The site on large ribosomal subunit protein uL29, from Bacteria candidate phyla, posed a problem of mixed chemistry. Its mostly helical surface interspersed lysines and carboxylates with leucines, so a nanobody had to cover hydrophobic patches without stranding the charges beside them. All structures and binding effects here were computed, and none has been tested experimentally.

Target sequence: MKRNDIKALHQKTEVELNKELLDLTHSLANMRLQKKVGKLSSVSKLKNLSDDIARIKTILTEKKTQIK

Starting nanobody: QVQLVESGGGSVQAGGSLRLSCAASGKIADYFGVGWFRQAPGKEREGVAALNLVTGRTYYADSVKGRFTVSLDNAKNTVYLQMNSLKPEDTALYYCAAAERYTSQPLRPENYDYWGQGTQVTVSA

Computed backbone of the complex, before any changes:
């Protein structure tokens, strides 16, 4: 994700972030299955998506604890 | 890196239809998103339609909802913009763009990394 996207995530509600996280987590699971059967053409896309999910989880934790 | 080439622009009367094509030099499905953007003279570039290549979701500007449809033909490695019920206000230079990273704001031009040269769409009253 780019810096402007990361800033926009901090302005989203916990409900919005949880919904986005659910969508991305489902997509990551599908990509991992495609990789196992040799159908995933971009391993870097899988890694980058995993990193973006981790970023969203961190922001969600910060909002739940109100740490900035 | 991907090279993008738009085609299918032209002149059409109001109420008409056009289909824009965006051919890509690399596998478009390896990117996080593709989008259509437009710029009219004296105005800033604005997002028209986008496809999230991770989730499959589509996004449209309010001004084109119900009239425009973005799609991907993976076999042809080509992104389409079907434009129906065209209005003079749709007159602009239309660009195809690809995002190398995931974006939560798919209609924002600053989140896109690779751009085509554009194809002109002109809608007469």
């Amino acid at each position: 994700m780019k810096r402007n996207d990361i800033k926009a995530l901090h302005q989203k509600t916990e409900v919005e972030l949880n919904k986005e996280l659910l969508d991305l987590t489902h997509s990551l699971a599908n990509m991992r299955l495609q990789k196992k059967v040799g159908k995933l053409s971009s391993v870097s896309k899988l890694k980058n998506l995993s990193d973006d999910i981790a970023r969203i989880k961190t922001i969600l934790t910060e909002k739940k604890t109100q740490i900035k | 890196q991907v090279q993008l080439v738009e085609s299918g622009g032209g002149s059409v009367q109001a109420g008409g239809s056009l289909r824009l094509s965006c051919a890509a030099s690399g596998k478009i499905a390896d990117y996080f998103g593709v989008g259509w953007f437009r710029q009219a003279p004296g105005k800033e570039r604005e997002g028209v339609a986008a496809l999230n290549l991770v989730t499959g979701r589509t996004y449209y500007a309010d001004s084109v909802k119900g009239r425009f449809t973005v799609s991907l033909d993976n076999a042809k490695n080509t992104v389409y913009l079907q434009m129906n019920s065209l209005k003079p206000e749709d007159t602009a230079l239309y660009y195809c763009a690809a995002a190398e990273r995931y974006t939560s704001q798919p209609l924002r031009p600053e989140n896109y990394d690779y751009w085509g040269q554009g194809t002109q769409v002109t809608v007469s009253a």

Residues are numbered sequentially along each chain, not by an antibody scheme. Every mutation was made in the nanobody and judged against the running best, initially the starting design.

## Trial 1: L53F

L53F replaced a CDR2 leucine that had a backbone hydrogen bond with the target's Lys45. The mutation was predicted to be neutral. Phe53 made no lasting contact, while the binder's Val54 reached the target's Met31, which may have compensated.

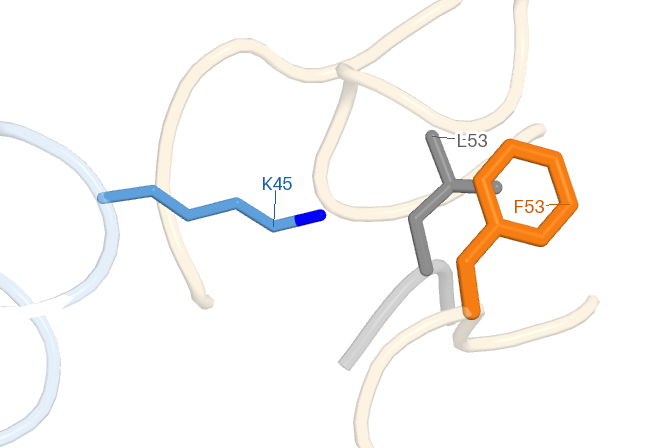
L53F near the target's Lys45, with the old side chain in gray, the new one in orange and target residues in blue. These views use one predicted model apiece and draw its polar contacts as dashes; the description keeps to bonds found in a majority of the models.

## Trial 2: L53S

L53S put a small polar residue at the same Lys45-bonded position, and the predicted effect was deleterious. Ser53 also lost hold of the target, and CDR1 contacts shifted. Since phenylalanine had given up the same bond without penalty, hydrophobic bulk here probably helped support the loops.

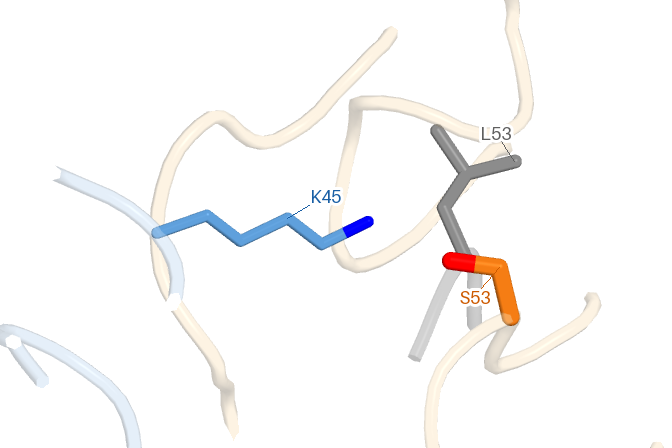
L53S beside the target's Lys45.

## Trial 3: F32I

F32I exchanged the CDR1 ring lying against the target's Lys45, Asn48 and Leu49 for a branched aliphatic group. This was predicted to be neutral. Ile32 met all three residues, suggesting that the patch did not need an aromatic partner.

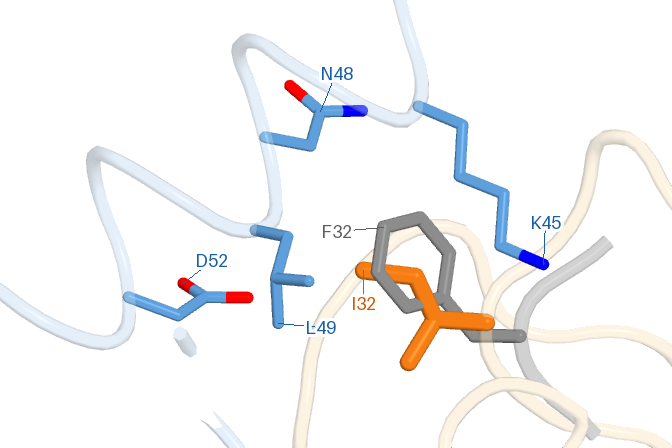
F32I with the target's Lys45, Asn48, Leu49 and Asp52.

## Trial 4: T103S

T103S removed a methyl group from a CDR3 threonine hydrogen-bonded to the target's Asp5. The prediction was deleterious. Ser103 only grazed Asp5, and the binder's Gln105 lost its own bond to that residue. The methyl may have held the hydroxyl and the loop in position.

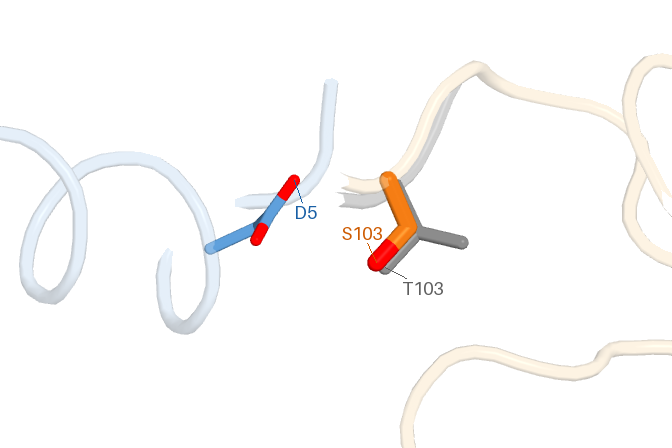
T103S next to the target's Asp5.

## Trial 5: Y102D

The binder's Tyr102, changed by Y102D, rested against the target's Met1, Glu20 and Leu24 and hydrogen-bonded to Glu20. Aspartate was predicted to be strongly deleterious, and the complex could no longer be modelled reliably. Losing the ring and hydroxyl was the likely cause, perhaps worsened by repulsion from Glu20.

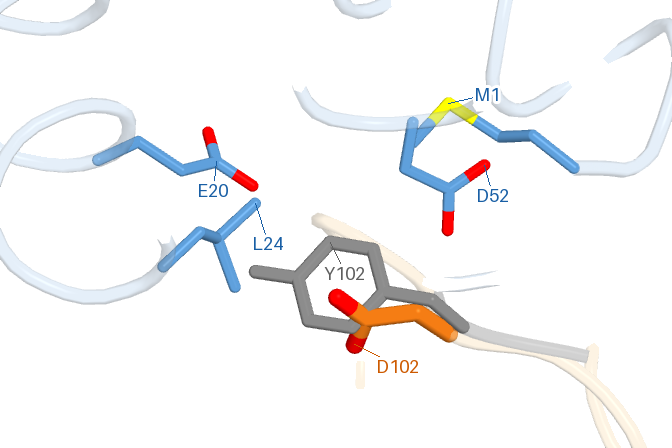
Y102D among the target's Met1, Glu20, Leu24 and Asp52.

## Trial 6: Y112W

Y112W enlarged a CDR3 tyrosine that just brushed the target's Lys2. It was predicted to be deleterious. Trp112 remained peripheral, but contacts elsewhere with the target's Asp5, Glu20 and Lys45 disappeared, hinting at an indirect effect on loop shape.

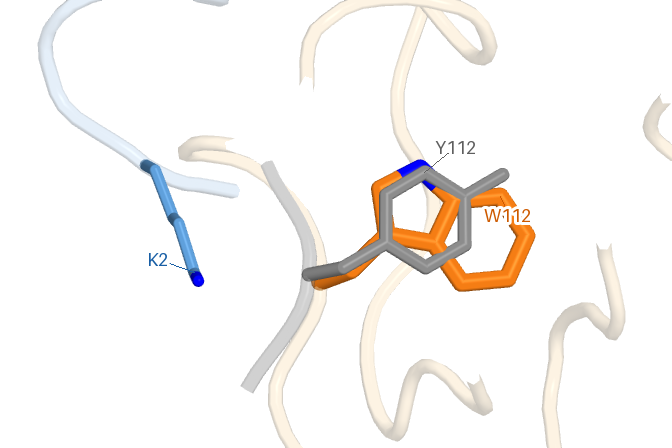
Y112W near the target's Lys2.

## Trial 7: S104T

S104T added a methyl to a CDR3 serine that held the target's Asp5 through backbone and side-chain hydrogen bonds. The mutation was predicted to be beneficial and entered the running best. Thr104 kept both bonds and also leaned against the target's Lys12. Threonine apparently added nonpolar contact while preserving the hydroxyl that suited this carboxylate.

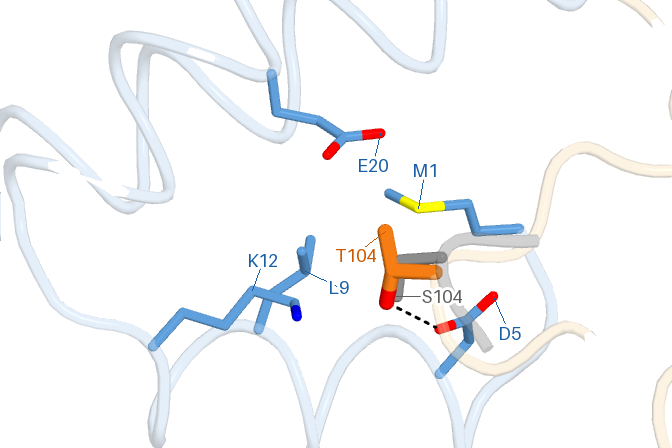
S104T surrounded by the target's Met1, Asp5, Leu9, Lys12 and Glu20.

## Trial 8: K27L

K27L removed the charge from a CDR1 lysine in glancing contact with the target's Ser41. A deleterious effect was predicted. Leu27 skimmed the target's Lys39, Leu40 and Ser41, and the binder's Asp30 gained hydrogen bonds to the target backbone. These contacts did not explain the decline.

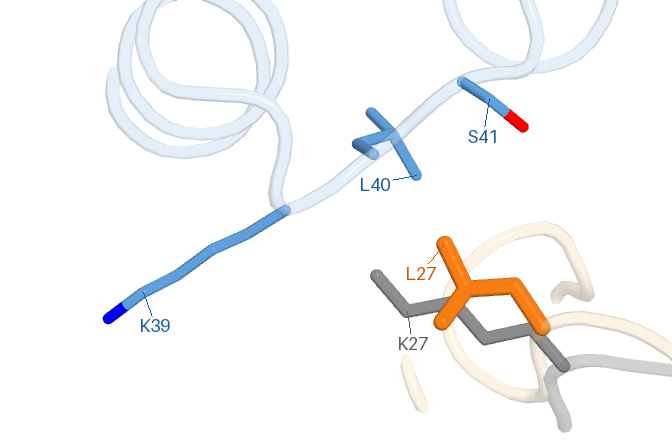
K27L alongside the target's Lys39, Leu40 and Ser41.

## Trial 9: Y112L

Y112L returned to the tyrosine at the fringe of the target's Lys2, this time with an aliphatic replacement. It was predicted to be deleterious, although the contacts stayed the same. With both larger and smaller residues disfavored, Tyr112 may have served the nanobody's own structure.

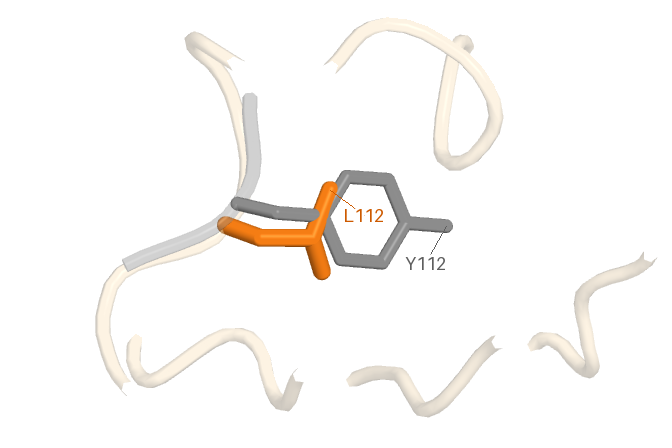
Y112L, with no target residue near enough to be drawn.

## Trial 10: D30H

D30H altered a CDR1 aspartate that hydrogen-bonded to the target's Ser41 and touched Ser42. The exchange was predicted to be neutral. His30 bonded to Ser42 instead, so these serines seemed to accept a polar partner without requiring a negative charge.

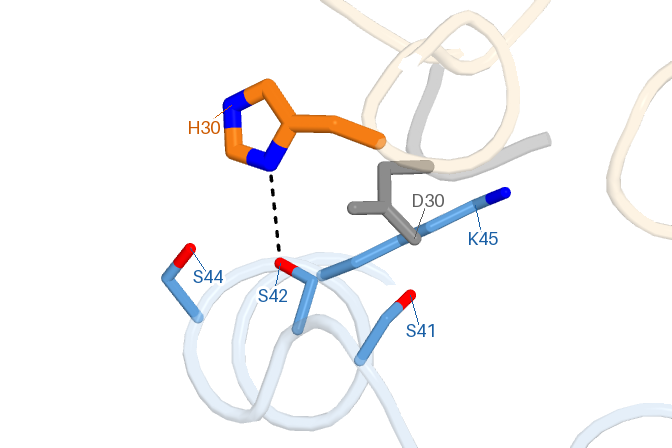
D30H with the target's Ser41, Ser42, Ser44 and Lys45.

## Trial 11: T104D

T104D placed a carboxylate where the binder's threonine bonded to the target's Asp5 and touched Lys12. The predicted effect was strongly deleterious, and no dependable binding arrangement emerged. Unlike serine or threonine, aspartate could not donate a side-chain hydrogen bond, and it was probably repelled by the target's Asp5 and Glu20.

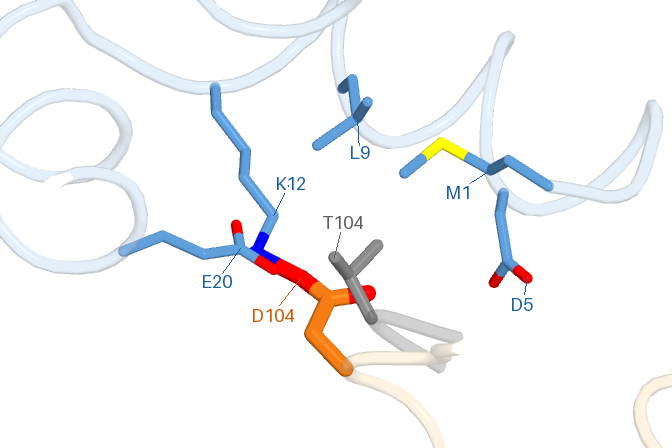
T104D amid the target's Met1, Asp5, Leu9, Lys12 and Glu20.

## Trial 12: Y31A

Y31A stripped the ring from a CDR1 residue whose only contact was a backbone hydrogen bond with the target's Lys45. This was predicted to be neutral. Ala31 retained the bond, consistent with the main chain doing the work.

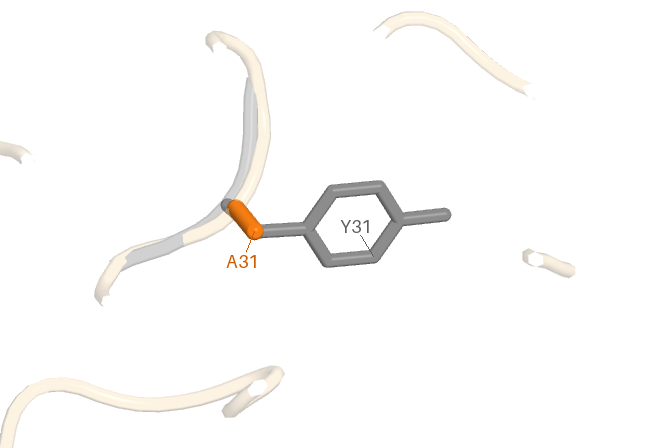
Y31A, with no target residue close enough to appear.

## Trial 13: Y102V

Y102V put a small hydrophobic residue in place of the tyrosine spanning the target's Met1, Glu20 and Leu24. Valine was predicted to be strongly deleterious, leaving the placement of the nanobody uncertain. Because valine is uncharged, repulsion could not explain both results at this position; the shared loss of tyrosine's reach and hydroxyl could.

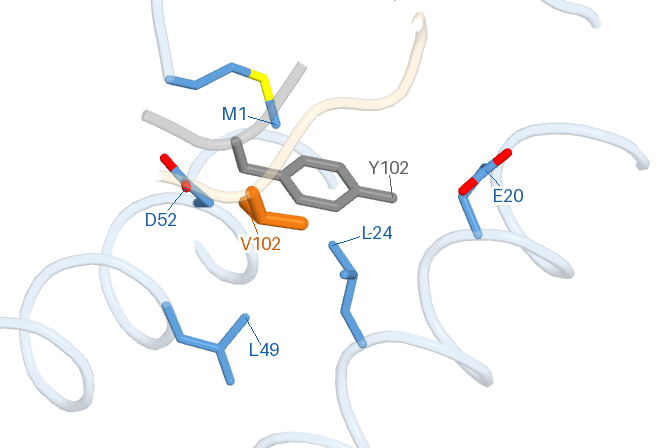
Y102V with the target's Met1, Glu20, Leu24, Leu49 and Asp52.

## Trial 14: T55V

T55V swapped a hydroxyl for a methyl on a CDR2 threonine lightly touching the target's Asp23 and Leu24. The prediction was deleterious. Val55 sat against Asp23, where a wholly nonpolar group may have shielded the carboxylate from water without offering a hydrogen bond.

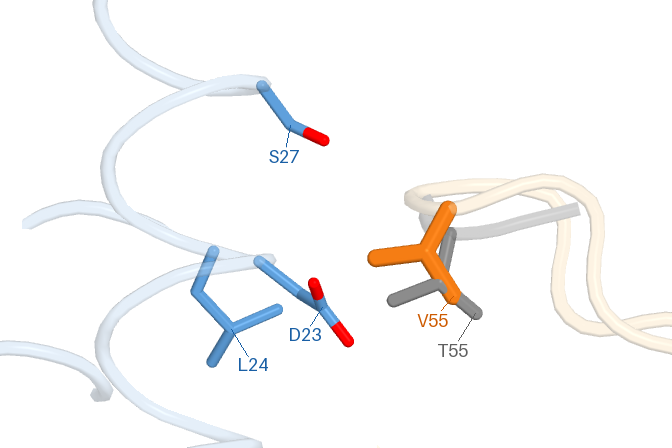
T55V facing the target's Asp23, Leu24 and Ser27.

## Trial 15: N111L

N111L replaced a CDR3 asparagine hydrogen-bonded to the target's Asn4. It was predicted to be strongly deleterious. Leu111 contacted the target's Lys2 instead, and the binder's Glu110 lost its backbone bond to that lysine. Leucine probably suited this polar edge poorly or disturbed the turn of the loop.

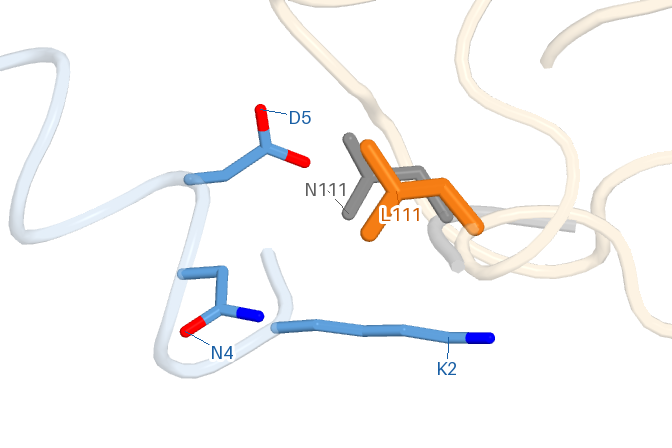
N111L near the target's Lys2, Asn4 and Asp5.

## Trial 16: F32G

F32G deleted the side chain covering the target's Lys45, Asn48 and Leu49. The result was predicted to be neutral. Gly32 had no persistent contact, while the binder's Thr55 and Arg57 settled against the target's Asp23. Together with the isoleucine result, this suggested that position 32 contributed less than its contacts implied.

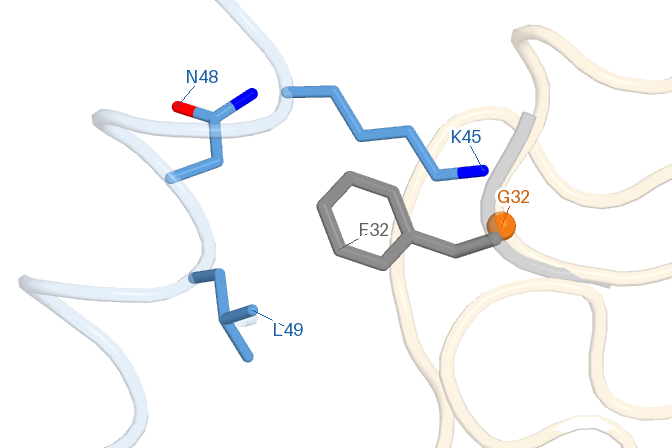
F32G opposite the target's Lys45, Asn48 and Leu49.

## Trial 17: Q105D

Q105D shortened and charged a CDR3 glutamine that bonded to the backbone of the target's Asn4 and touched Ala8. The mutation was predicted to be beneficial and was carried forward with S104T. Asp105 itself hardly reached the target's Asp5 and Ala8. The binder's Thr104 traded its side-chain bond with Asp5 for one with Lys12, Thr55 moved against Asp23, and Glu110 and Asn111 lost their bonds to the target. The gain may have come from reseating CDR3.

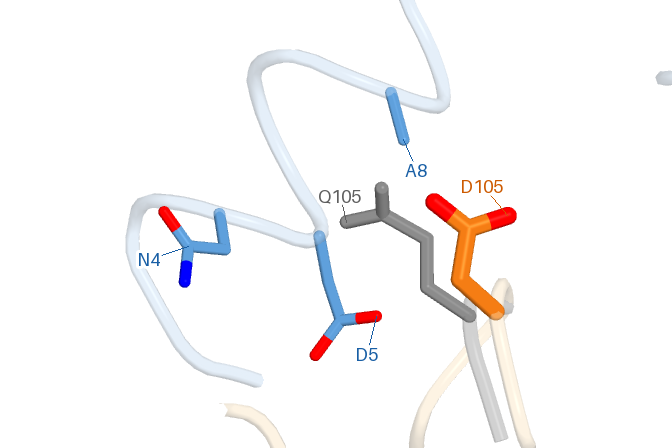
Q105D beside the target's Asn4, Asp5 and Ala8.

## Trial 18: T55S

T55S kept the hydroxyl but removed the methyl of the threonine now resting against the target's Asp23. A strongly deleterious effect was predicted. Ser55 still met Asp23, but the binder's Leu53 lost its bond to Lys45, and Tyr102 its packing against Glu20. Taken with valine, this suggested that both threonine's branching and its hydroxyl mattered.

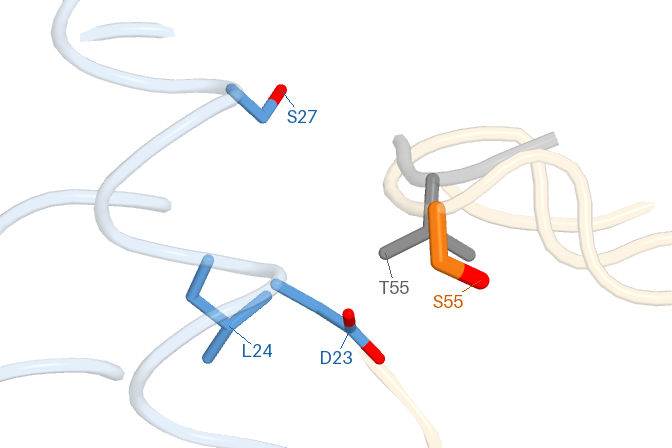
T55S with the target's Asp23, Leu24 and Ser27.

## Trial 19: R101S

R101S shrank a CDR3 arginine lying against the target's Asn48. Serine was predicted to be beneficial and joined the running best. Ser101 hydrogen-bonded to the target's Lys2, and removing a positive charge near that lysine may also have helped.

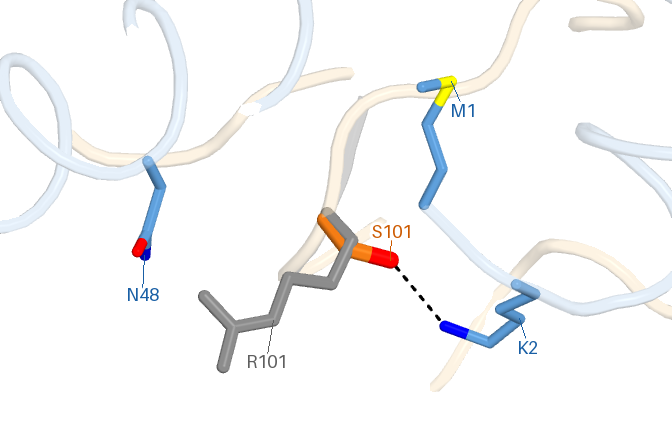
R101S among the target's Met1, Lys2 and Asn48.

## The final design

The best design overall was R101S/S104T/Q105D, with all three mutations in CDR3. Its interface was modelled with confidence, and it was predicted to be a large improvement on the start.

Final nanobody: QVQLVESGGGSVQAGGSLRLSCAASGKIADYFGVGWFRQAPGKEREGVAALNLVTGRTYYADSVKGRFTVSLDNAKNTVYLQMNSLKPEDTALYYCAAAESYTTDPLRPENYDYWGQGTQVTVSA

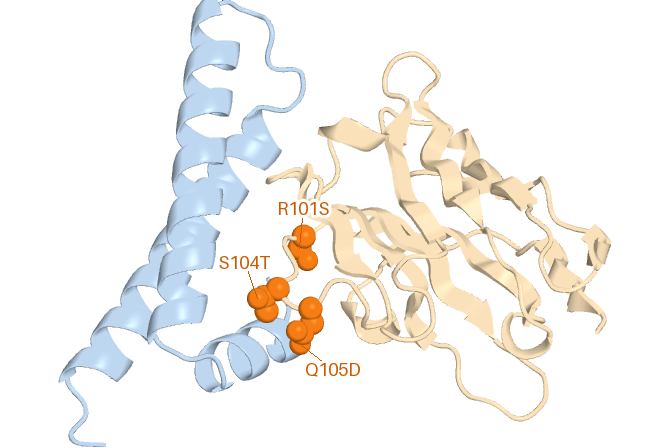
The final complex, with the target in pale blue, the binder in pale orange and the side chains that differ from the start as orange spheres.

## What this target wants

The predictions favored an interface centered on CDR3. Binder position 102 wanted tyrosine, to cover the target's Met1 and Leu24 while bonding to Glu20. Threonine was preferred at 103, facing Asp5, and at 104, where it finally touched Asp5 and Leu9 and bonded to Lys12 and Glu20. Serine at 101 suited the target's Lys2, which also formed a salt bridge with the binder's Asp113. Aspartate was favored at 105, probably indirectly.

In CDR2, the models favored a bulky hydrophobic residue at 53 and threonine at 55, beside the untested salt bridge from the binder's Arg57 to the target's Asp23. CDR1 held the target's Lys45 largely through backbone bonds and tolerated the changes tried at 30, 31 and 32.

The predictions argued against losing the binder's Tyr102, placing a carboxylate at 104, trimming Thr55 or Thr103 to serine, putting aliphatic residues at 27, 55 or 111, and replacing Tyr112. Overall, they favored one aromatic anchor flanked by short hydroxyl-bearing side chains that met the target's charges with hydrogen bonds.